# Nanobody substitutions against a putative quinol monooxygenase

The target is a putative quinol monooxygenase from Microbacteriaceae.

Target sequence: MPTEIITLTVQPGRRAEFLQKVAETGPAYLAQPGVQSARFFTQIDDDDSVLGVIDWASKADLEAAVASPAGQSFLGAIGPLLAGAPAMRLGEAVPA

Starting nanobody, numbered sequentially rather than by an antibody scheme: DVQLVESGGGLVQPGGSLRLSCAYSGSITNFDTVDWYRQAPGKERELVAGIKRDKITGADSTNYADSVKGRFTISRDSAKNTVYLQMNSLKPEDTAVYYCNAIYYDDYVFESYWGQGTQVTVSS

Co-folded model of the target and the binder:
Amino acid sequence: MPTEIITLTVQPGRRAEFLQKVAETGPAYLAQPGVQSARFFTQIDDDDSVLGVIDWASKADLEAAVASPAGQSFLGAIGPLLAGAPAMRLGEAVPA
Amino acid sequence: DVQLVESGGGLVQPGGSLRLSCAYSGSITNFDTVDWYRQAPGKERELVAGIKRDKITGADSTNYADSVKGRFTISRDSAKNTVYLQMNSLKPEDTAVYYCNAIYYDDYVFESYWGQGTQVTVSS
């Protein structure tokens, strides 16, 4: 069950607006098949950064959700607020 | 450590009623939005009903898919950390796995969680 770890650099002064866009447009994207949970955080000691953690049922589900109309609408809504390309890594949880 | 557990599904005849529960526990109990979705075999997951807390007034507002308006009612019992979906006048078309989704957000975080789902089957 892959976990997507994301670092997003937001345009200076627009982080609150970015989180609002996540609240407005994110639910439809995060309702796509295979999303198990999603958490976004303001980064401590970096006022321009947001951290994201999304648990997916499979990598294929992630790819399909991004390609979906809801995924494209979400990315289109947040894209103008970003200062650059998101840094994304996909990993598997290590058992406790 | 957040958990959402759906319950109350089952087999029912057309015209019957069921009440689904979405019980939430863990580090978050003051969710801003709790939605019910459903997914029938071979179909996409669709929003059924939602309940949203106004952050300023604290008042809840509700919304429904057109296909369930007048038949389904969503409600929240904050003291029990539970959201209910009362489903009346059930039709075969309501057959699906029903999932709850809960969202919390503030100035620092946005968090979205899903339950495991509960099966509702409407058949004679």
């Amino acid at each position: 069950m892959p976990t997507e770890i994301i670092t997003l650099t937001v345009q200076p002064g627009r982080r609150a607006e970015f989180l609002q866009k996540v609240a407005e447009t994110g639910p439809a994207y995060l309702a796509q098949p295979g999303v198990q949970s999603a958490r976004f955080f303001t980064q401590i000691d970096d006022d321009d950064s947001v951290l994201g953690v999304i648990d997916w049922a499979s990598k294929a589900d992630l790819e399909a959700a991004v390609a979906s109309p809801a995924g494209q609408s979400f990315l289109g809504a947040i894209g103008p607020l970003l200062a650059g390309a998101p840094a994304m890594r996909l990993g598997e949880a290590v058992p406790a | 450590d957040v958990q959402l557990v759906e319950s109350g599904g089952g087999l029912v005849q057309p015209g019957g009623s069921l009440r689904l529960s979405c019980a939430y526990s863990g580090s978050i109990t003051n969710f801003d939005t709790v939605d019910w979705y459903r997914q029938a075999p071979g179909k996409e997951r669709e929003l059924v009903a939602g309940i949203k807390r106004d952050k300023i007034t604290g008042a809840d507002s509700t919304n429904y898919a057109d296909s369930v308006k007048g038949r389904f009612t969503i409600s929240r019992d904050s003291a029990k950390n539970t959201v209910y979906l009362q489903m009346n006048s059930l039709k075969p078309e309501d057959t699906a796995v029903y999932y709850c989704n809960a969202i919390y957000y503030d100035d620092y975080v946005f968090e979205s969680y899903w339950g495991q789902g509960t099966q509702v089957t409407v058949s004679s």

All structures and effects on binding described here were computed, and none was measured in an experiment.

## 1. Y108→W

Y108, in the binder's CDR3, hydrogen-bonded to target T42, including a backbone-to-backbone bond. With tryptophan there, the mutant was predicted to bind worse than the starting design, which remained the reference. The model could not place it reliably on the target. Tryptophan has the same backbone groups as tyrosine, so its larger ring may have disturbed the local geometry.

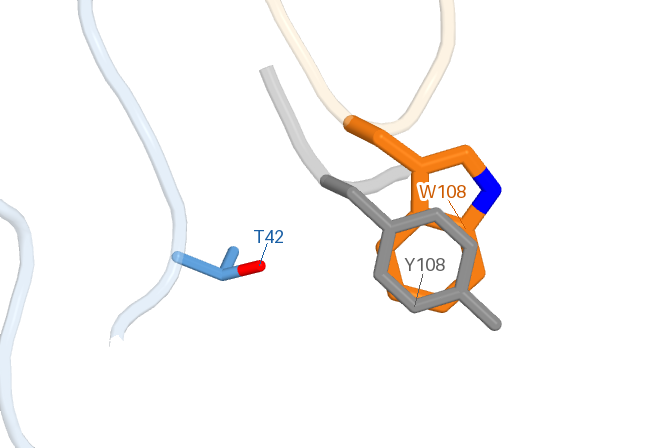
Y108→W beside target T42, with the old side chain in gray, the new one in orange and target residues in blue. Throughout, dashed lines are the polar contacts of just the one model drawn; only those that persist from model to model count as bonds in the text.

## 2. D107→T

Binder D107, also in CDR3, only grazed target L19 and T42. Predicted affinity was lower with threonine, and the substitution was dropped. No dependable binding mode emerged. Such faint contacts do not explain the loss, though aspartate may have helped to shape the loop.

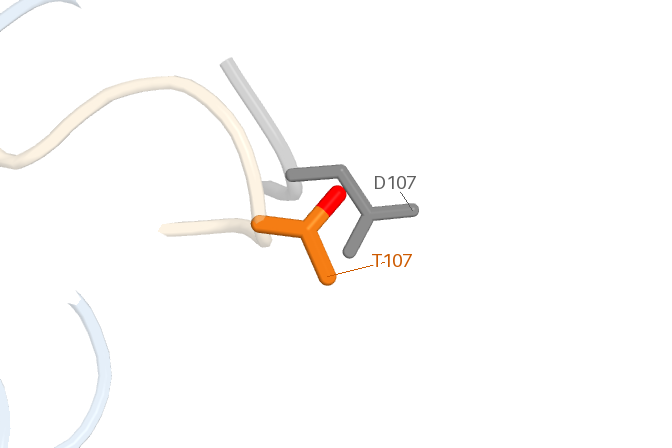
D107→T, with no target residue near enough to be drawn.

## 3. S112→L

S112 in CDR3 formed a backbone-to-backbone hydrogen bond with A38, on a strand of the target. The leucine mutant was far more likely to bind, by the model, and became the reference. L112 kept that bond and added contact with helical L30 of the target. Leucine probably covered a nonpolar patch between helix and strand that the small, polar serine had left unused.

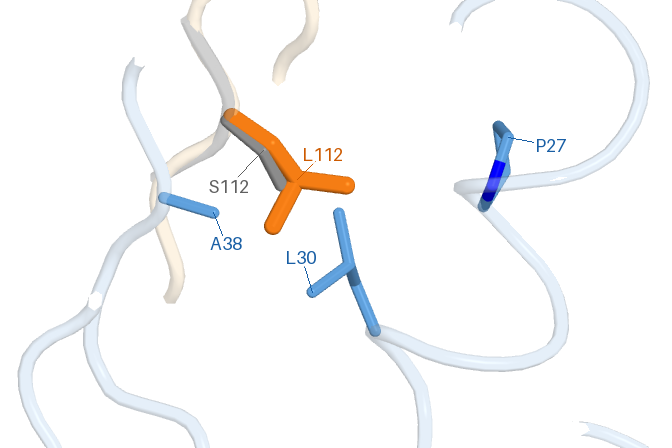
S112→L among target P27, L30 and A38.

## 4. L112→I

Binder L112 rested against target L30 while its backbone bonded to A38. Its isomer, isoleucine, was far inferior by the score, so leucine stayed. The mutant's position on the target was uncertain. Isoleucine is similarly hydrophobic but branches at the β-carbon, next to the backbone, which suggested that this site was sensitive to shape.

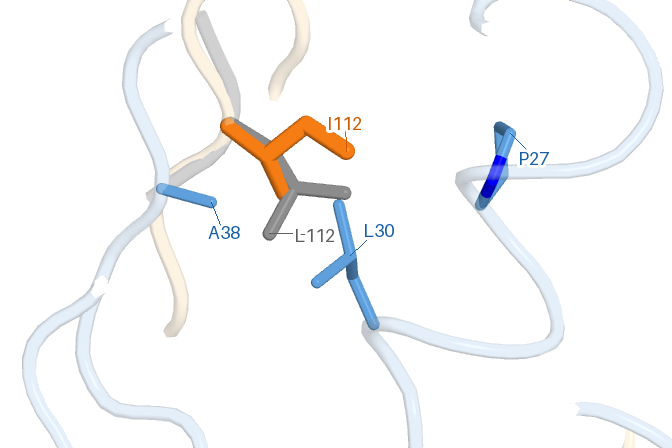
L112→I with target P27, L30 and A38.

## 5. Y108→P

This mutant put proline in place of binder Y108, the hydrogen-bonding partner of target T42. It was predicted to bind much worse than the reference and was set aside. The model found no convincing complex. Proline lacks an amide hydrogen and restricts the backbone, and either property could have disrupted the pairing with T42.

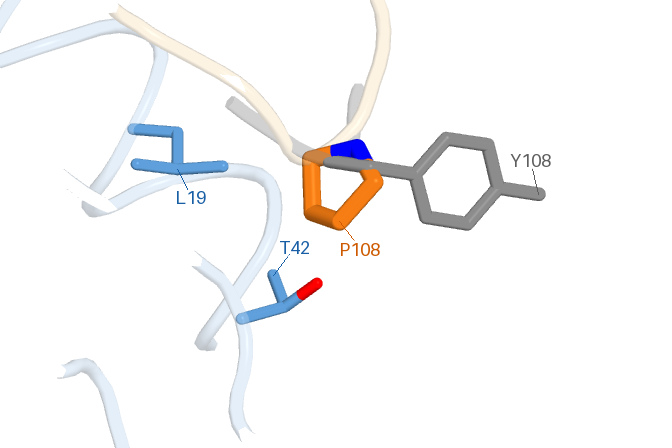
Y108→P overlaid on the earlier design's pose, near target L19 and T42.

## 6. F110→Q

The ring of F110 in CDR3 lay against target V22, A23, L30 and F40, and its backbone was hydrogen-bonded to that of F40. Glutamine was predicted to be very harmful and was not adopted. The resulting complex was too uncertain to read. A polar amide was probably a poor replacement for a ring seated among nonpolar side chains.

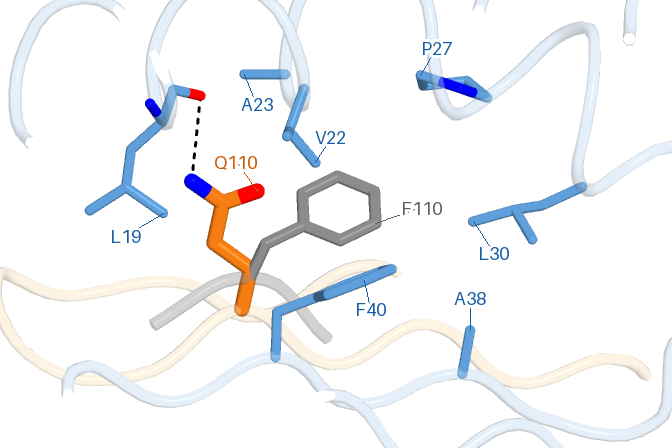
F110→Q amid target L19, V22, A23, P27, L30, A38 and F40.

## 7. L112→Y

Tyrosine replaced binder L112, which touched target L30 and paired with the backbone of A38. Predicted affinity was far lower, leaving the reference unchanged. The model did not settle on a binding mode. A long, rigid ring with a hydroxyl at its tip may not have fitted the space that leucine occupied.

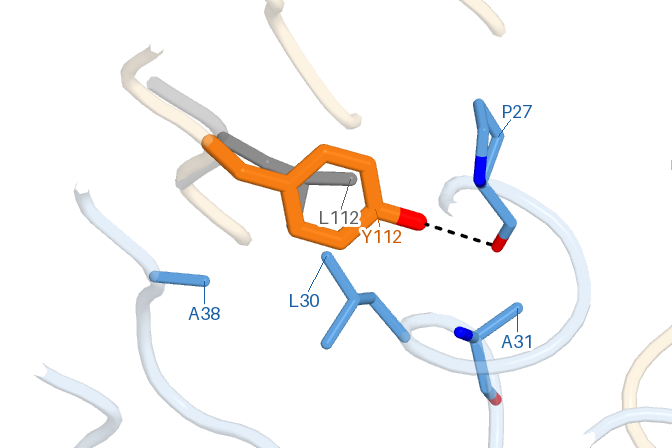
L112→Y near target P27, L30, A31 and A38.

## 8. D106→Q

D106 in CDR3 had only marginal contact with target L19. By the model, the glutamine mutant was much less likely to bind, so aspartate was retained. No trustworthy placement was found, and the old contact did not account for so large an effect. Aspartate often stabilizes turns by bonding to nearby backbone amides, a role that the longer, neutral glutamine might have filled poorly.

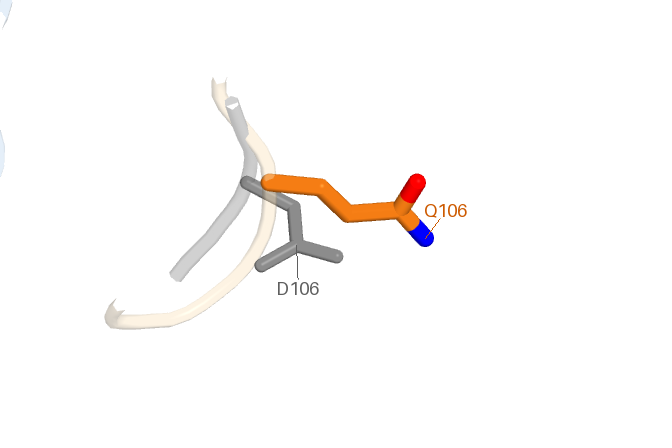
D106→Q overlaid on the earlier design's pose, with no target residue close enough to show.

## 9. F110→I

Isoleucine took the place of binder F110, which met target V22, A23, L30 and F40 and bonded to the F40 backbone. The mutant was far inferior to the reference by the score and was discarded. It had no well-defined position on the target. Hydrophobicity alone seemed insufficient, perhaps because a shorter, branched side chain could not span the same surface.

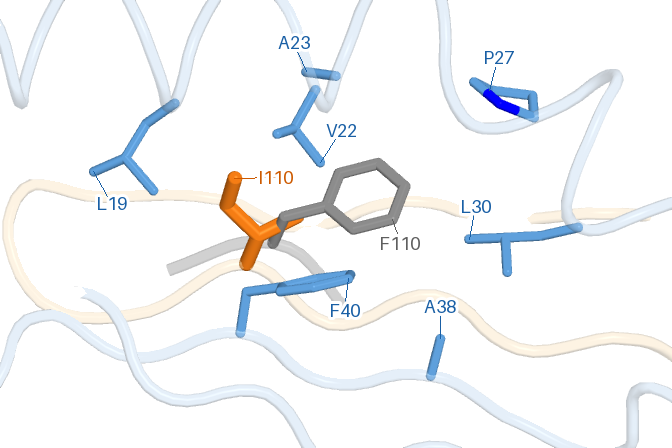
F110→I surrounded by target L19, V22, A23, P27, L30, A38 and F40.

## 10. Y113→H

Y113 in CDR3 lay over S37 and R39 on the target's strand. Histidine was predicted to be harmless, but it brought no clear gain and tyrosine was kept. H113 touched the same target residues. A smaller ring apparently covered this polar surface about as well.

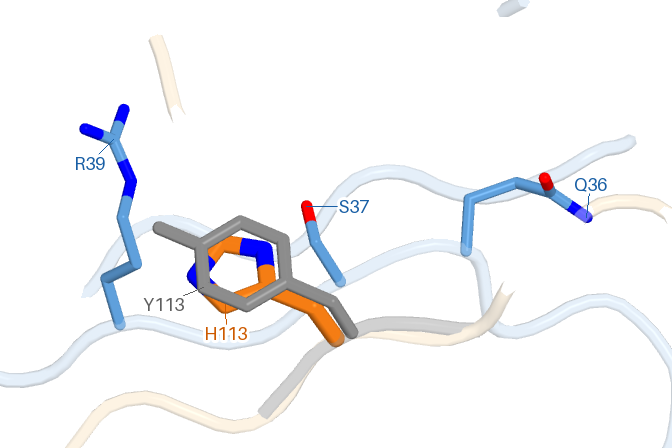
Y113→H alongside target Q36, S37 and R39.

## 11. Y105→W

Binder Y105, in CDR3, leaned on helical A23 of the target. With tryptophan, predicted affinity was about the same, and the reference stood. W105 kept the A23 contact and also reached target Q20. The extra contact may have been too exposed to contribute much.

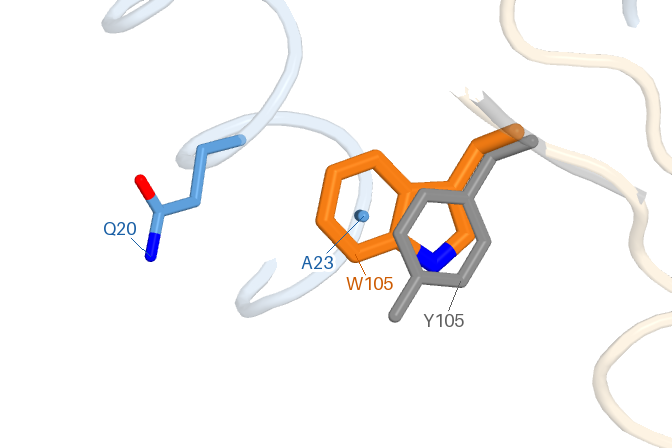
Y105→W next to target Q20 and A23.

## 12. D106→L

This substitution put leucine at binder D106, which just brushed target L19. The mutant was predicted to bind far worse and was not carried forward. Its placement was unreliable, with no evidence of a new hydrophobic contact to L19. Since polar and nonpolar replacements had both fared badly, aspartate's charge or its effect on the loop probably mattered.

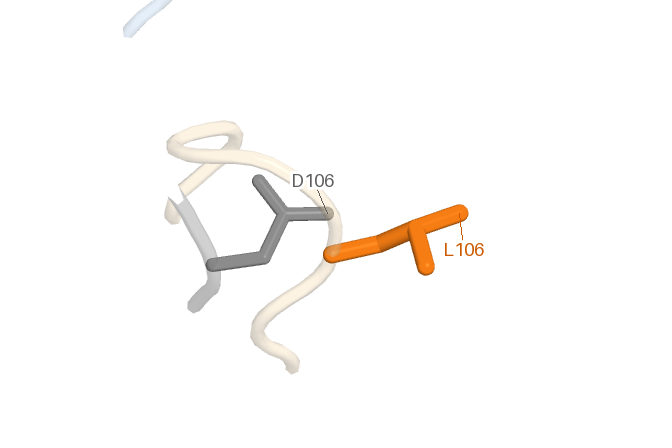
D106→L, with no target residue within drawing distance.

## 13. F110→P

Proline was tried at binder F110, whose contacts were target V22, A23, L30 and F40, including the backbone bond to F40. The model rated this mutant much less likely to bind, and phenylalanine stayed. No credible complex was obtained. Proline removed both the aromatic ring and the backbone amide hydrogen, so packing and strand pairing may have suffered together.

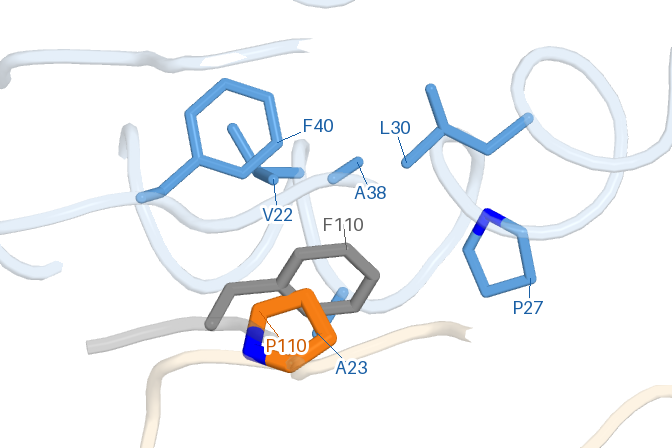
F110→P with target V22, A23, P27, L30, A38 and F40.

## 14. E111→F

E111 in CDR3 lay against target R39 and formed a salt bridge with it. The phenylalanine mutant was predicted to bind better and became the new reference, carrying L112 with it. F111 gave up the salt bridge but stayed against R39 and gained contact with target F41. Aromatic rings can stack on arginine and pack with other rings, which plausibly outweighed an ion pair competing with water.

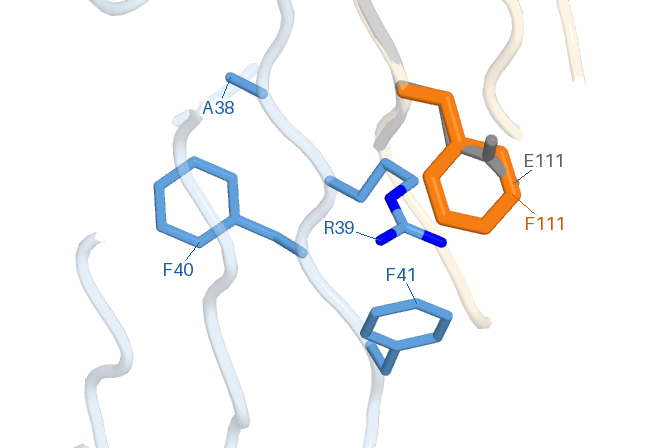
E111→F beside target A38, R39, F40 and F41.

## 15. D32→N

D32, in the binder's CDR1, made no persistent contact with the target. The asparagine mutant was level with the reference by the score and was not taken up. N32 likewise formed no lasting contact, so the charge at this position appeared to matter little.

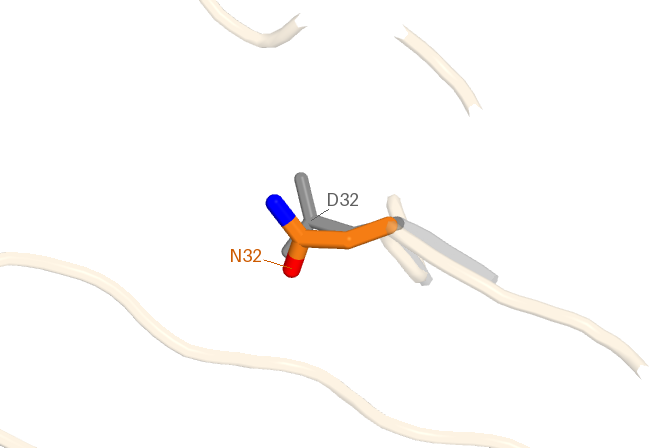
D32→N, with no target residue close enough to appear.

## 16. F111→L

Binder F111 touched both R39 and F41 of the target. Leucine was predicted to be harmful, and the reference kept its phenylalanine. L111 still met R39 but no longer reached F41. This supported the idea that the ring's reach and flat face, beyond simple hydrophobicity, were what suited the site.

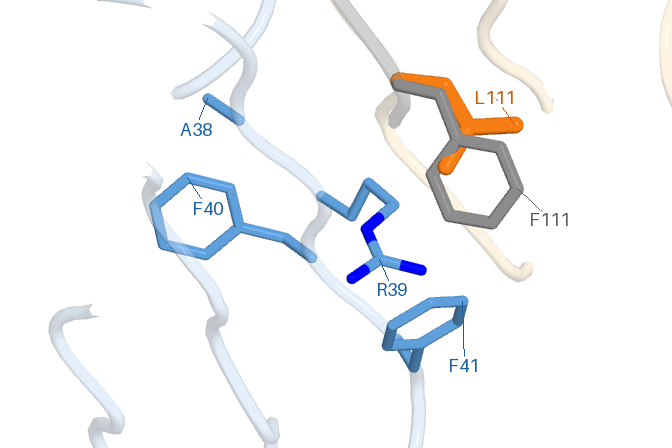
F111→L against target A38, R39, F40 and F41.

## 17. L112→T

Threonine replaced binder L112, with its contact to target L30 and its backbone bond to A38. Predicted affinity was much lower, and the substitution was rejected. T112 nevertheless preserved both interactions and also pressed against A38, so the contacts alone did not explain the drop. Being short, partly polar and β-branched, threonine probably buried the patch less effectively than leucine.

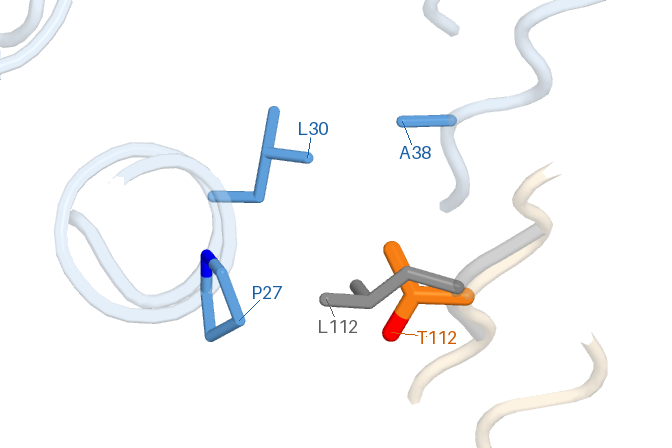
T112 in place of L112, near target P27, L30 and A38.

## 18. F110→R

In the current reference, binder F110 touched target P27 as well as V22, A23, L30 and F40, and retained its backbone bond to F40. Arginine there was far inferior by the score, so the reference held. The model could not position this mutant with any certainty. Burying a positive charge in that nonpolar pocket would probably have been costly.

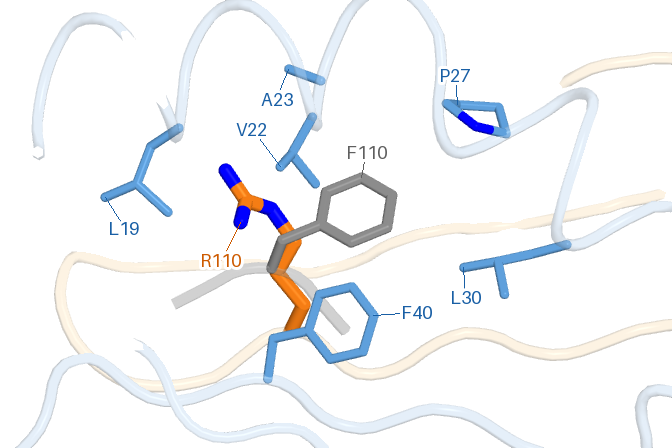
F110→R among target L19, V22, A23, P27, L30 and F40.

## The final design

The best design was the mutant from trial 14, which combined S112→L and E111→F. It was predicted to bind far better than the starting nanobody, and its interface was modelled with confidence.

Final sequence: DVQLVESGGGLVQPGGSLRLSCAYSGSITNFDTVDWYRQAPGKERELVAGIKRDKITGADSTNYADSVKGRFTISRDSAKNTVYLQMNSLKPEDTAVYYCNAIYYDDYVFFLYWGQGTQVTVSS

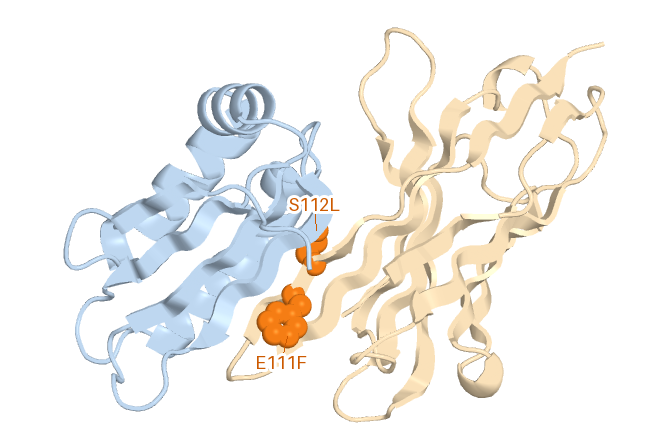
The whole final complex, with the target in pale blue, the binder in pale orange and the side chains that differ from the start as orange spheres.

## What this target wants from a binder

The predictions favored an extended CDR3 running along the target's strand. The backbones of binder Y108, F110, L112 and framework W114 paired with target T42, F40, A38 and Q36, respectively. W114 also hydrogen-bonded to the backbone of target L30 and touched A31, V35 and Q36, while binder I103 met P27 and V109 met F41. Those three binder residues were never varied, so their preferences remained unknown.

Toward the target's helical surface, the model favored nonpolar side chains of particular shapes. Binder position 110 needed phenylalanine in the pocket lined by V22, A23, P27, L30 and F40, since glutamine, isoleucine, proline and arginine all brought large predicted losses. Position 112 needed leucine against L30, where serine, threonine, isoleucine and tyrosine were all far inferior by the score. On the other face of the strand, phenylalanine at binder position 111, spanning target R39 and F41, was preferred to both leucine and a salt-bridging glutamate.

The predictions argued against proline at binder positions 108 and 110, and against enlarging Y108 to tryptophan. They also favored keeping D106 and D107, although these made little contact with the target. Y105→W, Y113→H and D32→N were each tolerated without a predicted gain, making those binder positions the likeliest places to allow conservative changes.